Interviewer: What is the target?

Designer: A RidA family protein from Nocardia cyriacigeorgica. The site is a helical face with neighbouring strands and loops. All structures and outcomes here are model predictions, and experiments might show something different.

Interviewer: The target sequence is: MQLTPRPRRQPDRVPGIGRNARLMEHQSEHATILGGWTGGRSSGWCDGRHVSVGPDTVRAMVSTSHNPAGAQPPAPGFAHATAAKGSTIIHLSGQVGVDESGVVADGLAAQTAQALINLGKALEAAGGTAADLVSVRFYVVDWDPSKFAELGAGGAAAREHYAFPETAVTLVGVAALFTPEHLIEVEGVAVVA

The starting nanobody, numbered sequentially along its chain, is: QVQLQESGGGLVQAGGSLRLSCAASGSISGEYNMGWYRQAPGKQRELVAVIALGSTYYADSVKGRFTISRDNAKNTVYLQMDSLRPEDTAVYYCNAQGFILGSKDYWGQGTQVTVSS

Structure prediction before any mutation:
């Protein structure tokens, strides 16, 4: 049986584009309403003379990076494994290189940057921070090694917005993404204490 | 610990050439993404070029005129700048960063390039 190449996927409005914009607004409201976490106050309050710890300083990272003895060292920025303990597992839907206005960024480097920025925004909307990311998967249309520098450039641009930690990483090539204009999709998993 | 030191900047006439060098001190693997950025007065810093695992990427404004290269034995990254224009005038910074994600960026102190008309 001979299989013909599949036609490219139908253009479609990515459901997450509009939702990402709404999530950003809700995230801003939640941050304002909650005012921060109080874990440090309980530890220092016994007689009122102890220094209190602000909410931002008590959010501990719960993941650890693990590299087998004798294995090839991972490239800077990823680990062979991450292990995490926490109360909440956040699954991040695949993010694509589309901004709040529905504009597809031009080219692989710009789409990588925007997809990673969108990943950070989705993570914040779910109650995490960039430091909570434990794994990430890159899906790149028609991958070949000549595209490494474009992904590197996109990652560098995104780092000005979100400082993601060393995570477990998968990068694979795909024939197509949901919408033909999309060159990269990025999904992740995070764990919050 | 990585420290980066740029050199090779200076004054050059339009149409001329310069070669910038970025020497790394400390341990740096060939798997770091190395880049050149530039900042003109009153403007935001912008990407010029990246070299990662033998692949290269260039900003549209410099494509065809600039070439990034790497000598891992010397722990050095180069930017060959040909056909220079007055709008290439800026402080040029070397950068090293991990794979696409990662926590640490290293920056050089910058070297001035001035292109006279």
């Amino acid at each position: 049986m001979q299989l013909t190449p599949r036609p490219r996927r139908q253009p479609d409005r990515v459901p997450g584009i509009g939702r990402n914009a709404r999530l950003m607004e809700h995230q801003s409201e939640h941050a304002t309403i909650l005012g921060g976490w109080t874990g440090g106050r309980s530890s220092g309050w016994c007689d009122g003379r102890h220094v209190s710890v602000g909410p931002d300083t008590v959010r501990a990272m719960v993941s650890t990076s693990h590299n087998p003895a004798g294995a090839q060292p991972p490239a800077p920025g990823f680990a062979h494994a991450t292990a995490a303990k926490g109360s909440t597992i956040i699954h991040l839907s695949g993010q694509v290189g589309v901004d709040e206005s529905g504009v597809v960024a031009d080219g692989l480097a710009a789409q990588t940057a925007q997809a990673l920025i969108n990943l950070g925004k989705a993570l914040e909307a779910a109650g995490g921070t960039a430091a909570d990311l434990v794994s990430v998967r890159f899906y790149v249309v028609d991958w070949d090694p000549s595209k490494f520098a474009e992904l590197g450039a996109g990652g560098a641009a995104a780092r000005e917005h979100y400082a993601f930690p060393e995570t477990a990483v998968t990068l694979v090539g795909v024939a197509a993404l949901f919408t033909p204009e999309h060159l990269i999709e990025v999904e992740g998993v995070a764990v919050v204490a | 610990q990585v420290q980066l030191q740029e050199s090779g900047g200076g004054l050059v006439q339009a149409g001329g050439s310069l070669r910038l060098s970025c020497a790394a001190s400390g341990s740096i693997s060939g798997e770091y993404n190395m880049g050149w950025y530039r900042q003109a007065p009153g403007k935001q810093r912008e990407l010029v070029a990246v070299i990662a695992l033998g692949s290269t990427y260039y900003a549209d404004s410099v494509k065809g005129r600039f070439t990034i290269s790497r000598d891992n034995a010397k722990n050095t990254v180069y930017l060959q700048m040909d056909s220079l224009r007055p709008e290439d005038t800026a402080v040029y910074y070397c950068n090293a960063q991990g794979f696409i994600l990662g926590s640490k960026d290293y920056w050089g102190q910058g070297t001035q390039v001035t292109v006279s008309s």

How do they meet?

Designer: The binder's CDR1 rests on target P76, and CDR2 lies along the helix carrying F148, A149 and A153. CDR3 reaches the hydrophobic target residues V136, F138, L151 and F164, and forms hydrogen bonds and a salt bridge with R159.

Interviewer: What does S103L do in the binder's CDR3?

Designer: It ranks lower. Serine only grazes target F164, whereas leucine meets G77, P165 and E166 and bonds to R159 through its backbone. Binder A52 loses target A149, but the contacts don't clearly explain the drop.

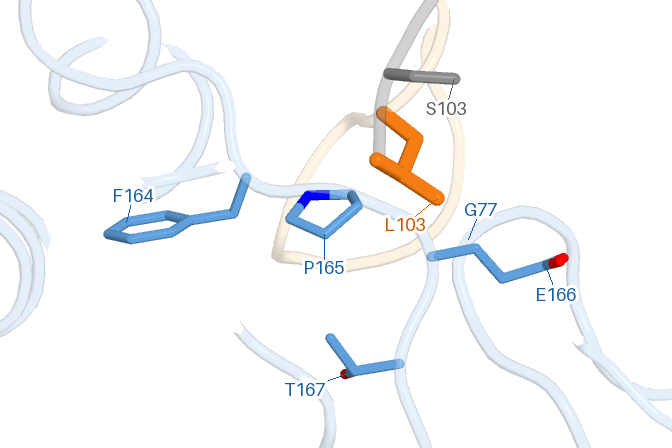
S103L near target F164, P165 and E166, with the old side chain gray, the new one orange and target residues blue. Each close-up shows one of several predicted models, with close polar atoms joined by dashes; a bond that most other predictions lack is treated as absent in the text.

Interviewer: And S29W/E31F/Y57R/G102E?

Designer: Computed binding falls sharply, with no reliable placement of the binder. Binder Y57 had covered target A109, A149, E150 and A153, and G102 had bonded to R159. Charged replacements may disrupt both, though the bulky CDR1 mutations could also contribute.

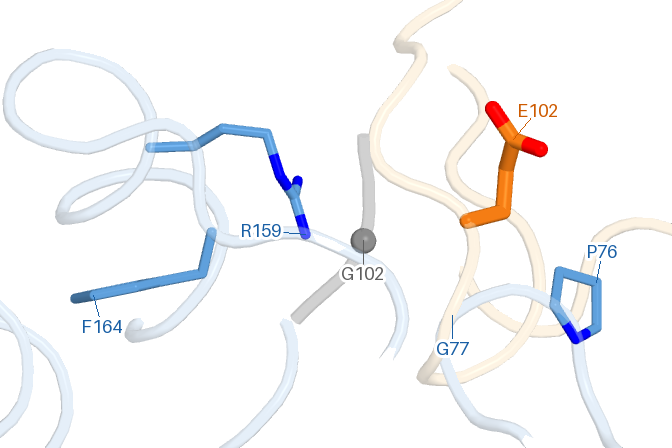
G102E laid onto the earlier pose, near target R159 and F164.

Interviewer: How about S29H/E31I/T56N/Q97R?

Designer: This variant ranks far lower. Binder Q97 had hydrogen-bonded to target R159, and arginine puts a positive charge beside that positive residue, so repulsion is plausible. The pose also shifts, and position 31 loses target P76.

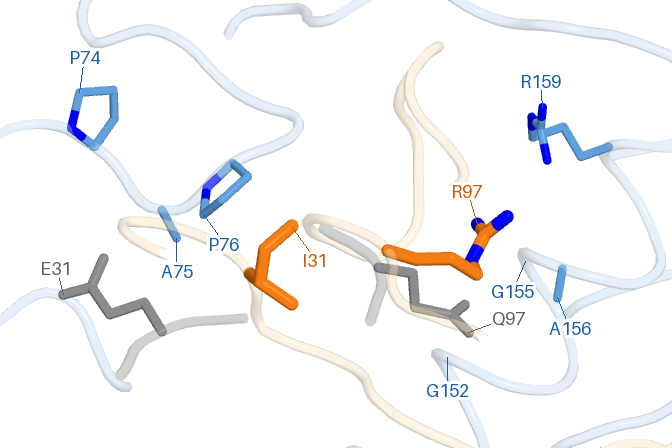
Q97R and E31I, with target P76, A156 and R159.

Interviewer: What happens with S55F, in CDR2?

Designer: It is predicted to bind much more weakly, and no dependable pose emerges. The serine sits against target S146 and hydrogen-bonds to the backbone of A149. Phenylalanine cannot make that bond and probably crowds the helix.

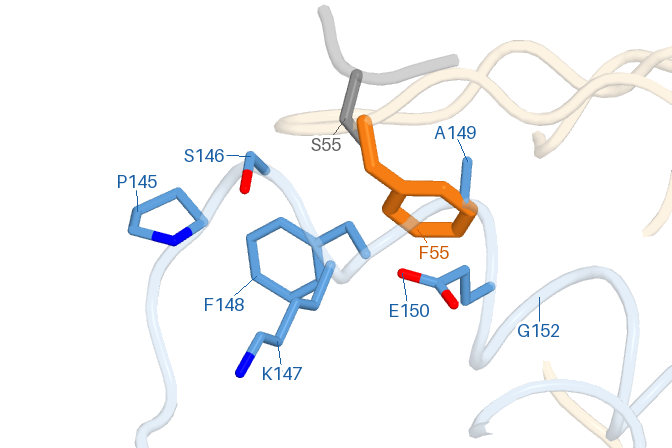
S55F laid onto the earlier pose, beside target S146 and A149.

Interviewer: And F99V/L101M/G102V/D105E, all in CDR3?

Designer: Computed binding goes down. V99 keeps its backbone bond to target P76 but loses F148. Positions 101 and 102 lose their backbone bonds to R159, although E105 retains the salt bridge. Either loss could matter.

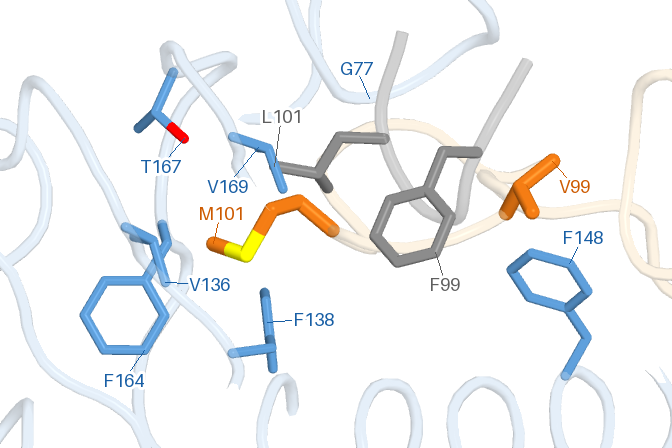
L101M and F99V, with target V136, F138, F148 and F164.

Interviewer: What about S55K?

Designer: It ranks far lower, without a trustworthy pose. Lysine can donate hydrogen bonds, but is probably too long to replace serine's close approach to the target's A149 backbone.

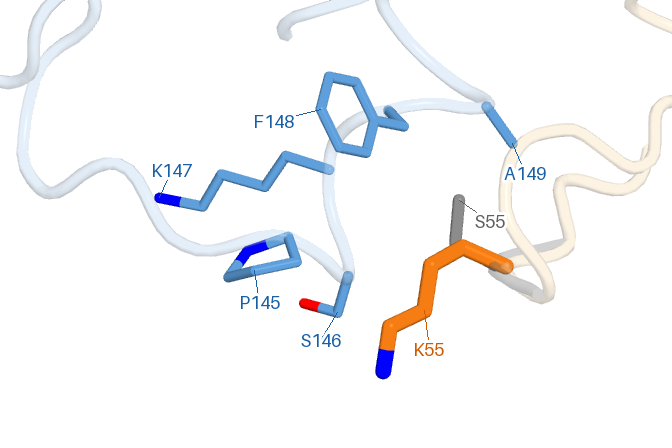
S55K laid onto the earlier pose, beside target S146 and A149.

Interviewer: How does V50P/L53A/S55I/L101I fare?

Designer: Predicted binding is much weaker, and the placement is uncertain. Binder V50 and L53 had touched the target helix, and L101 had met V136 and F164. Losing serine 55 might suffice, but proline could also distort the strand leading into CDR2.

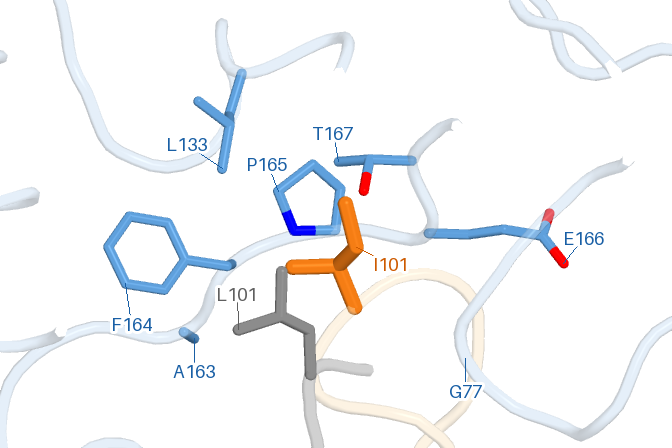
L101I laid onto the earlier pose, near target F164 and P165.

Interviewer: And A52G/G102L?

Designer: The variant ranks lower. Without its methyl group, binder position 52 hardly reaches target F148 and A149. L102 contacts the loop from F164 to T167 but loses glycine's backbone bond to R159. That may be a poor exchange.

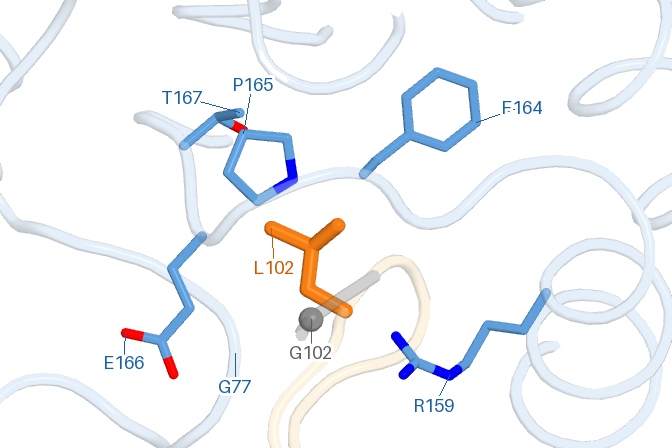
G102L, with target R159 and the loop from F164 to T167.

Interviewer: What comes of N33L/G98P?

Designer: It is predicted to bind more tightly and becomes the best design so far. Both original residues made only glancing contact. Now L33 lies against target G152 and P98 against P76, while binder L101 gains F138, though some contacts with A153 and F148 go. Leucine may cover the surface that glycine leaves exposed, and proline may stiffen CDR3. Their contributions can't be separated.

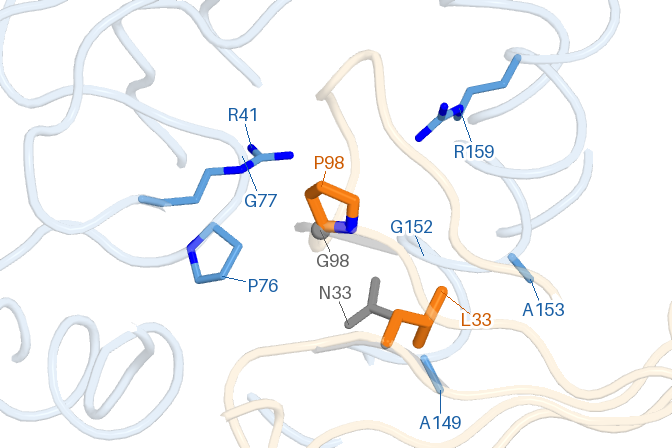
G98P and N33L near target P76 and G152, with the old binder laid onto the new pose.

Interviewer: On that design, what does L33T/S55Q/P98L/D105Q do?

Designer: Computed binding drops steeply, leaving no credible pose. Both newly gained residues are replaced, as are serine 55 and the charge paired with target R159, so there are several possible causes.

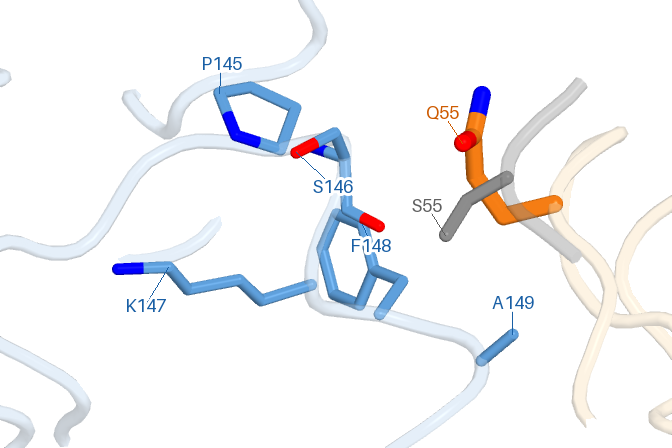
S55Q beside target S146 and A149.

Interviewer: And S55D/D105Y?

Designer: It ranks below the best design so far. D55 still touches target S146 but loses the bond to A149, consistent with aspartate being unable to donate to a backbone carbonyl. Y105 contacts R159 without a salt bridge, which may also cost something.

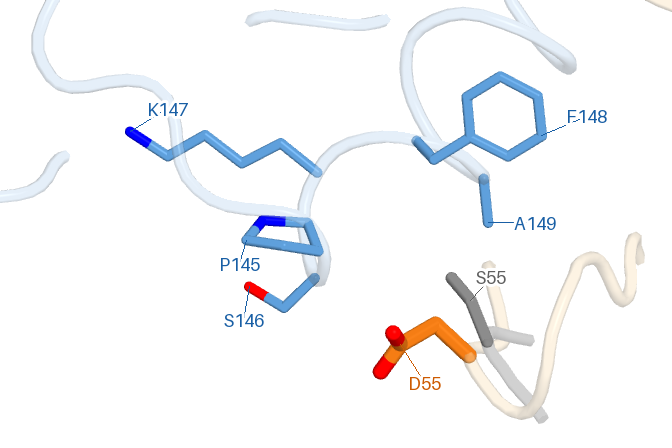
S55D beside target S146 and A149.

Interviewer: What about A52F?

Designer: Computed binding goes up, and this mutation is carried forward. In the best design so far, alanine scarcely reached target F148, whereas phenylalanine settles against it, probably benefiting from contact between the rings. The pose shifts, bringing binder S55 against F148 and A149, and F99 against G152.

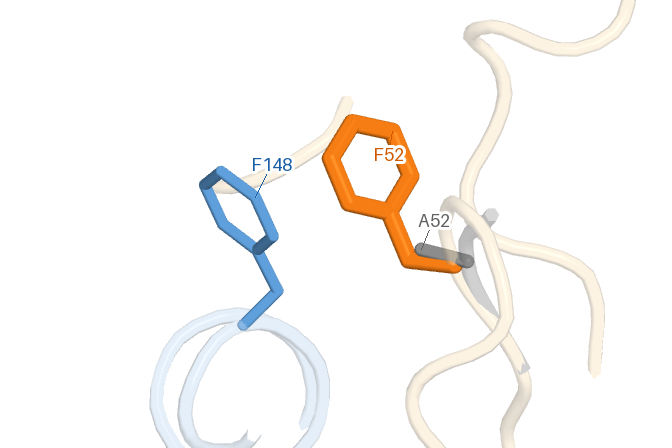
A52F beside target F148, with the old binder laid onto the new pose.

Interviewer: And Y57F?

Designer: It ranks about the same, so tyrosine stays. Phenylalanine covers the same target residues, A109, A149, E150 and A153, suggesting that the hydroxyl adds little.

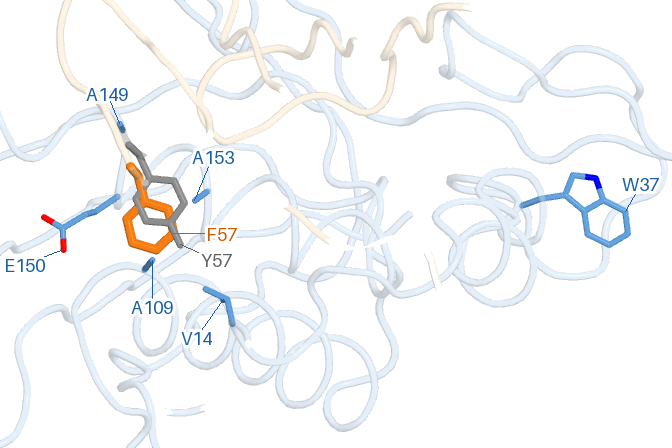
Y57F, with target A109, A149, E150 and A153.

Interviewer: How does Y57P/P98L/G102L/S103T do?

Designer: It is predicted to bind far more weakly, with no convincing pose. It removes the ring at 57 and alters a CDR3 stretch whose backbone by now bonds to target R159 and F164. Either could unseat the binder.

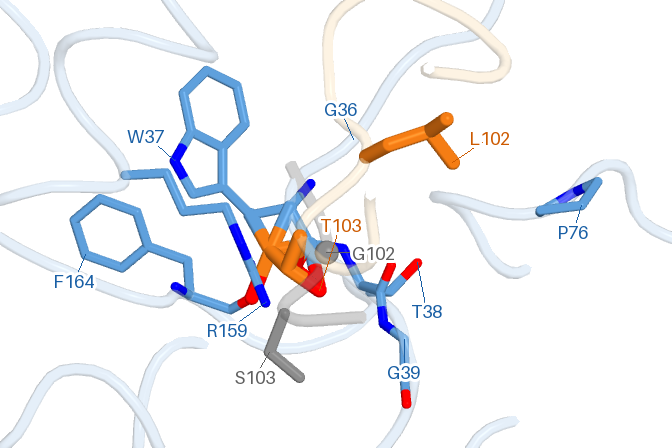
S103T and G102L, with target P76, R159 and F164.

Interviewer: What about Y32E, in CDR1?

Designer: Computed binding is essentially unchanged, and the mutation is not kept. Tyrosine touched target P76, while glutamate finds no stable partner. That contact may be dispensable, or offset by binder I100 reaching target L116 as the pose shifts.

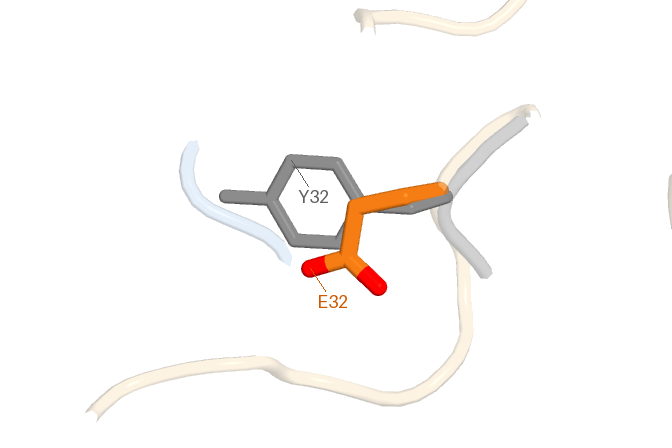
Y32E, with the old binder laid onto the new pose and no target residue near enough to draw.

Interviewer: And Q97S/I100L/L101I/D105E?

Designer: This ranks higher and becomes the best design so far. L100 keeps target F138 and L151, and I101 keeps V136 and F164 but loses F138. S97 gives up the hydrogen bond to R159, and E105 only brushes that residue, where D105 no longer had steady contact. Binder S103 gains A163 and a further bond to the F164 backbone, while G102 loses its own bond there. The loop may seat better, but no single mutation can be credited.

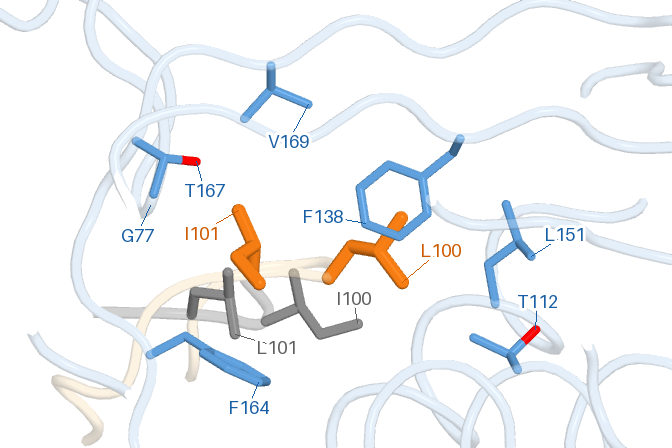
L101I and I100L, with target F138, L151 and F164.

Interviewer: What happens with L33I/P98R?

Designer: It ranks much lower. I33 still meets target G152, and R98 gains a salt bridge with E166 but leaves P76. Binder Y32 also loses P76, and S103 loses its side-chain bond to F164. The new charge pair apparently cannot make up for the rearrangement.

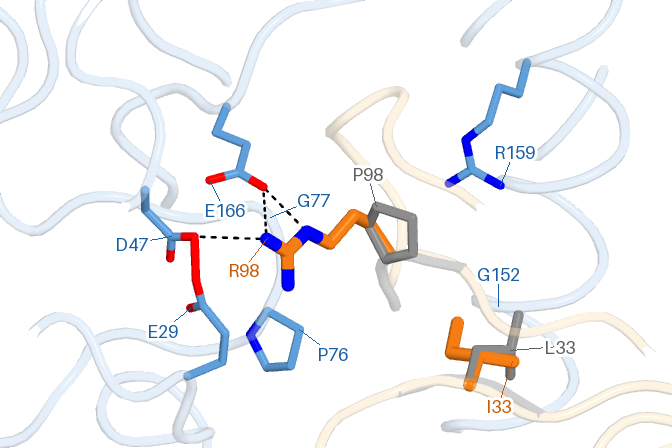
P98R and L33I near target P76, G152 and E166, with the old binder laid onto the new pose.

Interviewer: And F52I?

Designer: Predicted binding holds about level, so phenylalanine stays. Isoleucine touches target F148 and A149, while binder V50 loses A153. This suggests that hydrophobic bulk, rather than an aromatic ring specifically, is what helps at 52.

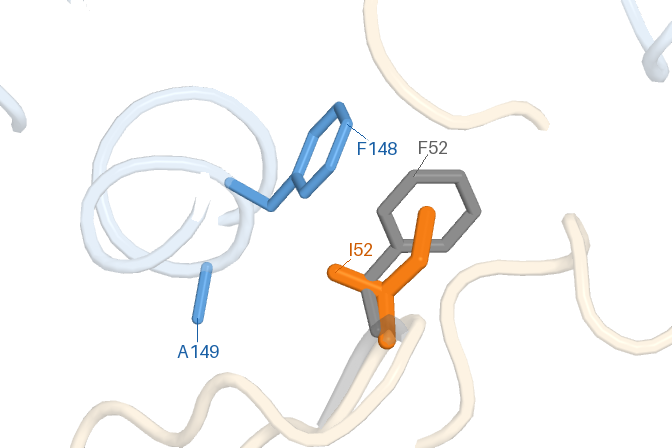
F52I beside target F148 and A149.

Interviewer: Which design comes out on top?

Designer: The one carrying N33L/A52F/Q97S/G98P/I100L/L101I/D105E. It ranks far above the start, and its interface is predicted with confidence.

Its sequence is: QVQLQESGGGLVQAGGSLRLSCAASGSISGEYLMGWYRQAPGKQRELVAVIFLGSTYYADSVKGRFTISRDNAKNTVYLQMDSLRPEDTAVYYCNASPFLIGSKEYWGQGTQVTVSS

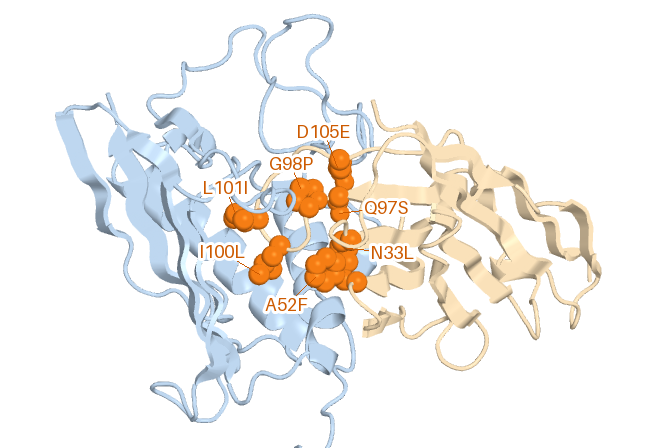
The final complex, with the target pale blue, the binder pale orange and side chains that differ from the start as orange spheres.

Interviewer: So what does this target want from a binder?

Designer: Along the target helix, the predictions favor a sizeable hydrophobic residue at binder position 52 against F148, and serine at 55 bonding to the backbone. They accept either tyrosine or phenylalanine at 57. Leucine 33 over target G152 and proline 98 against P76 are favored as a pair.

In CDR3, they favor keeping F99 against the helix and aliphatic residues at 100 and 101 against target F138, L151, V136 and F164. Glycine 102 and serine 103 suit the backbone bonding to R159 and F164, while the original salt bridge to R159 appears dispensable.

They disfavor larger side chains at 55 and leucine at 103. On the weaker evidence of combined mutations, also avoid replacing G102 or P98, or placing a positive charge beside target R159.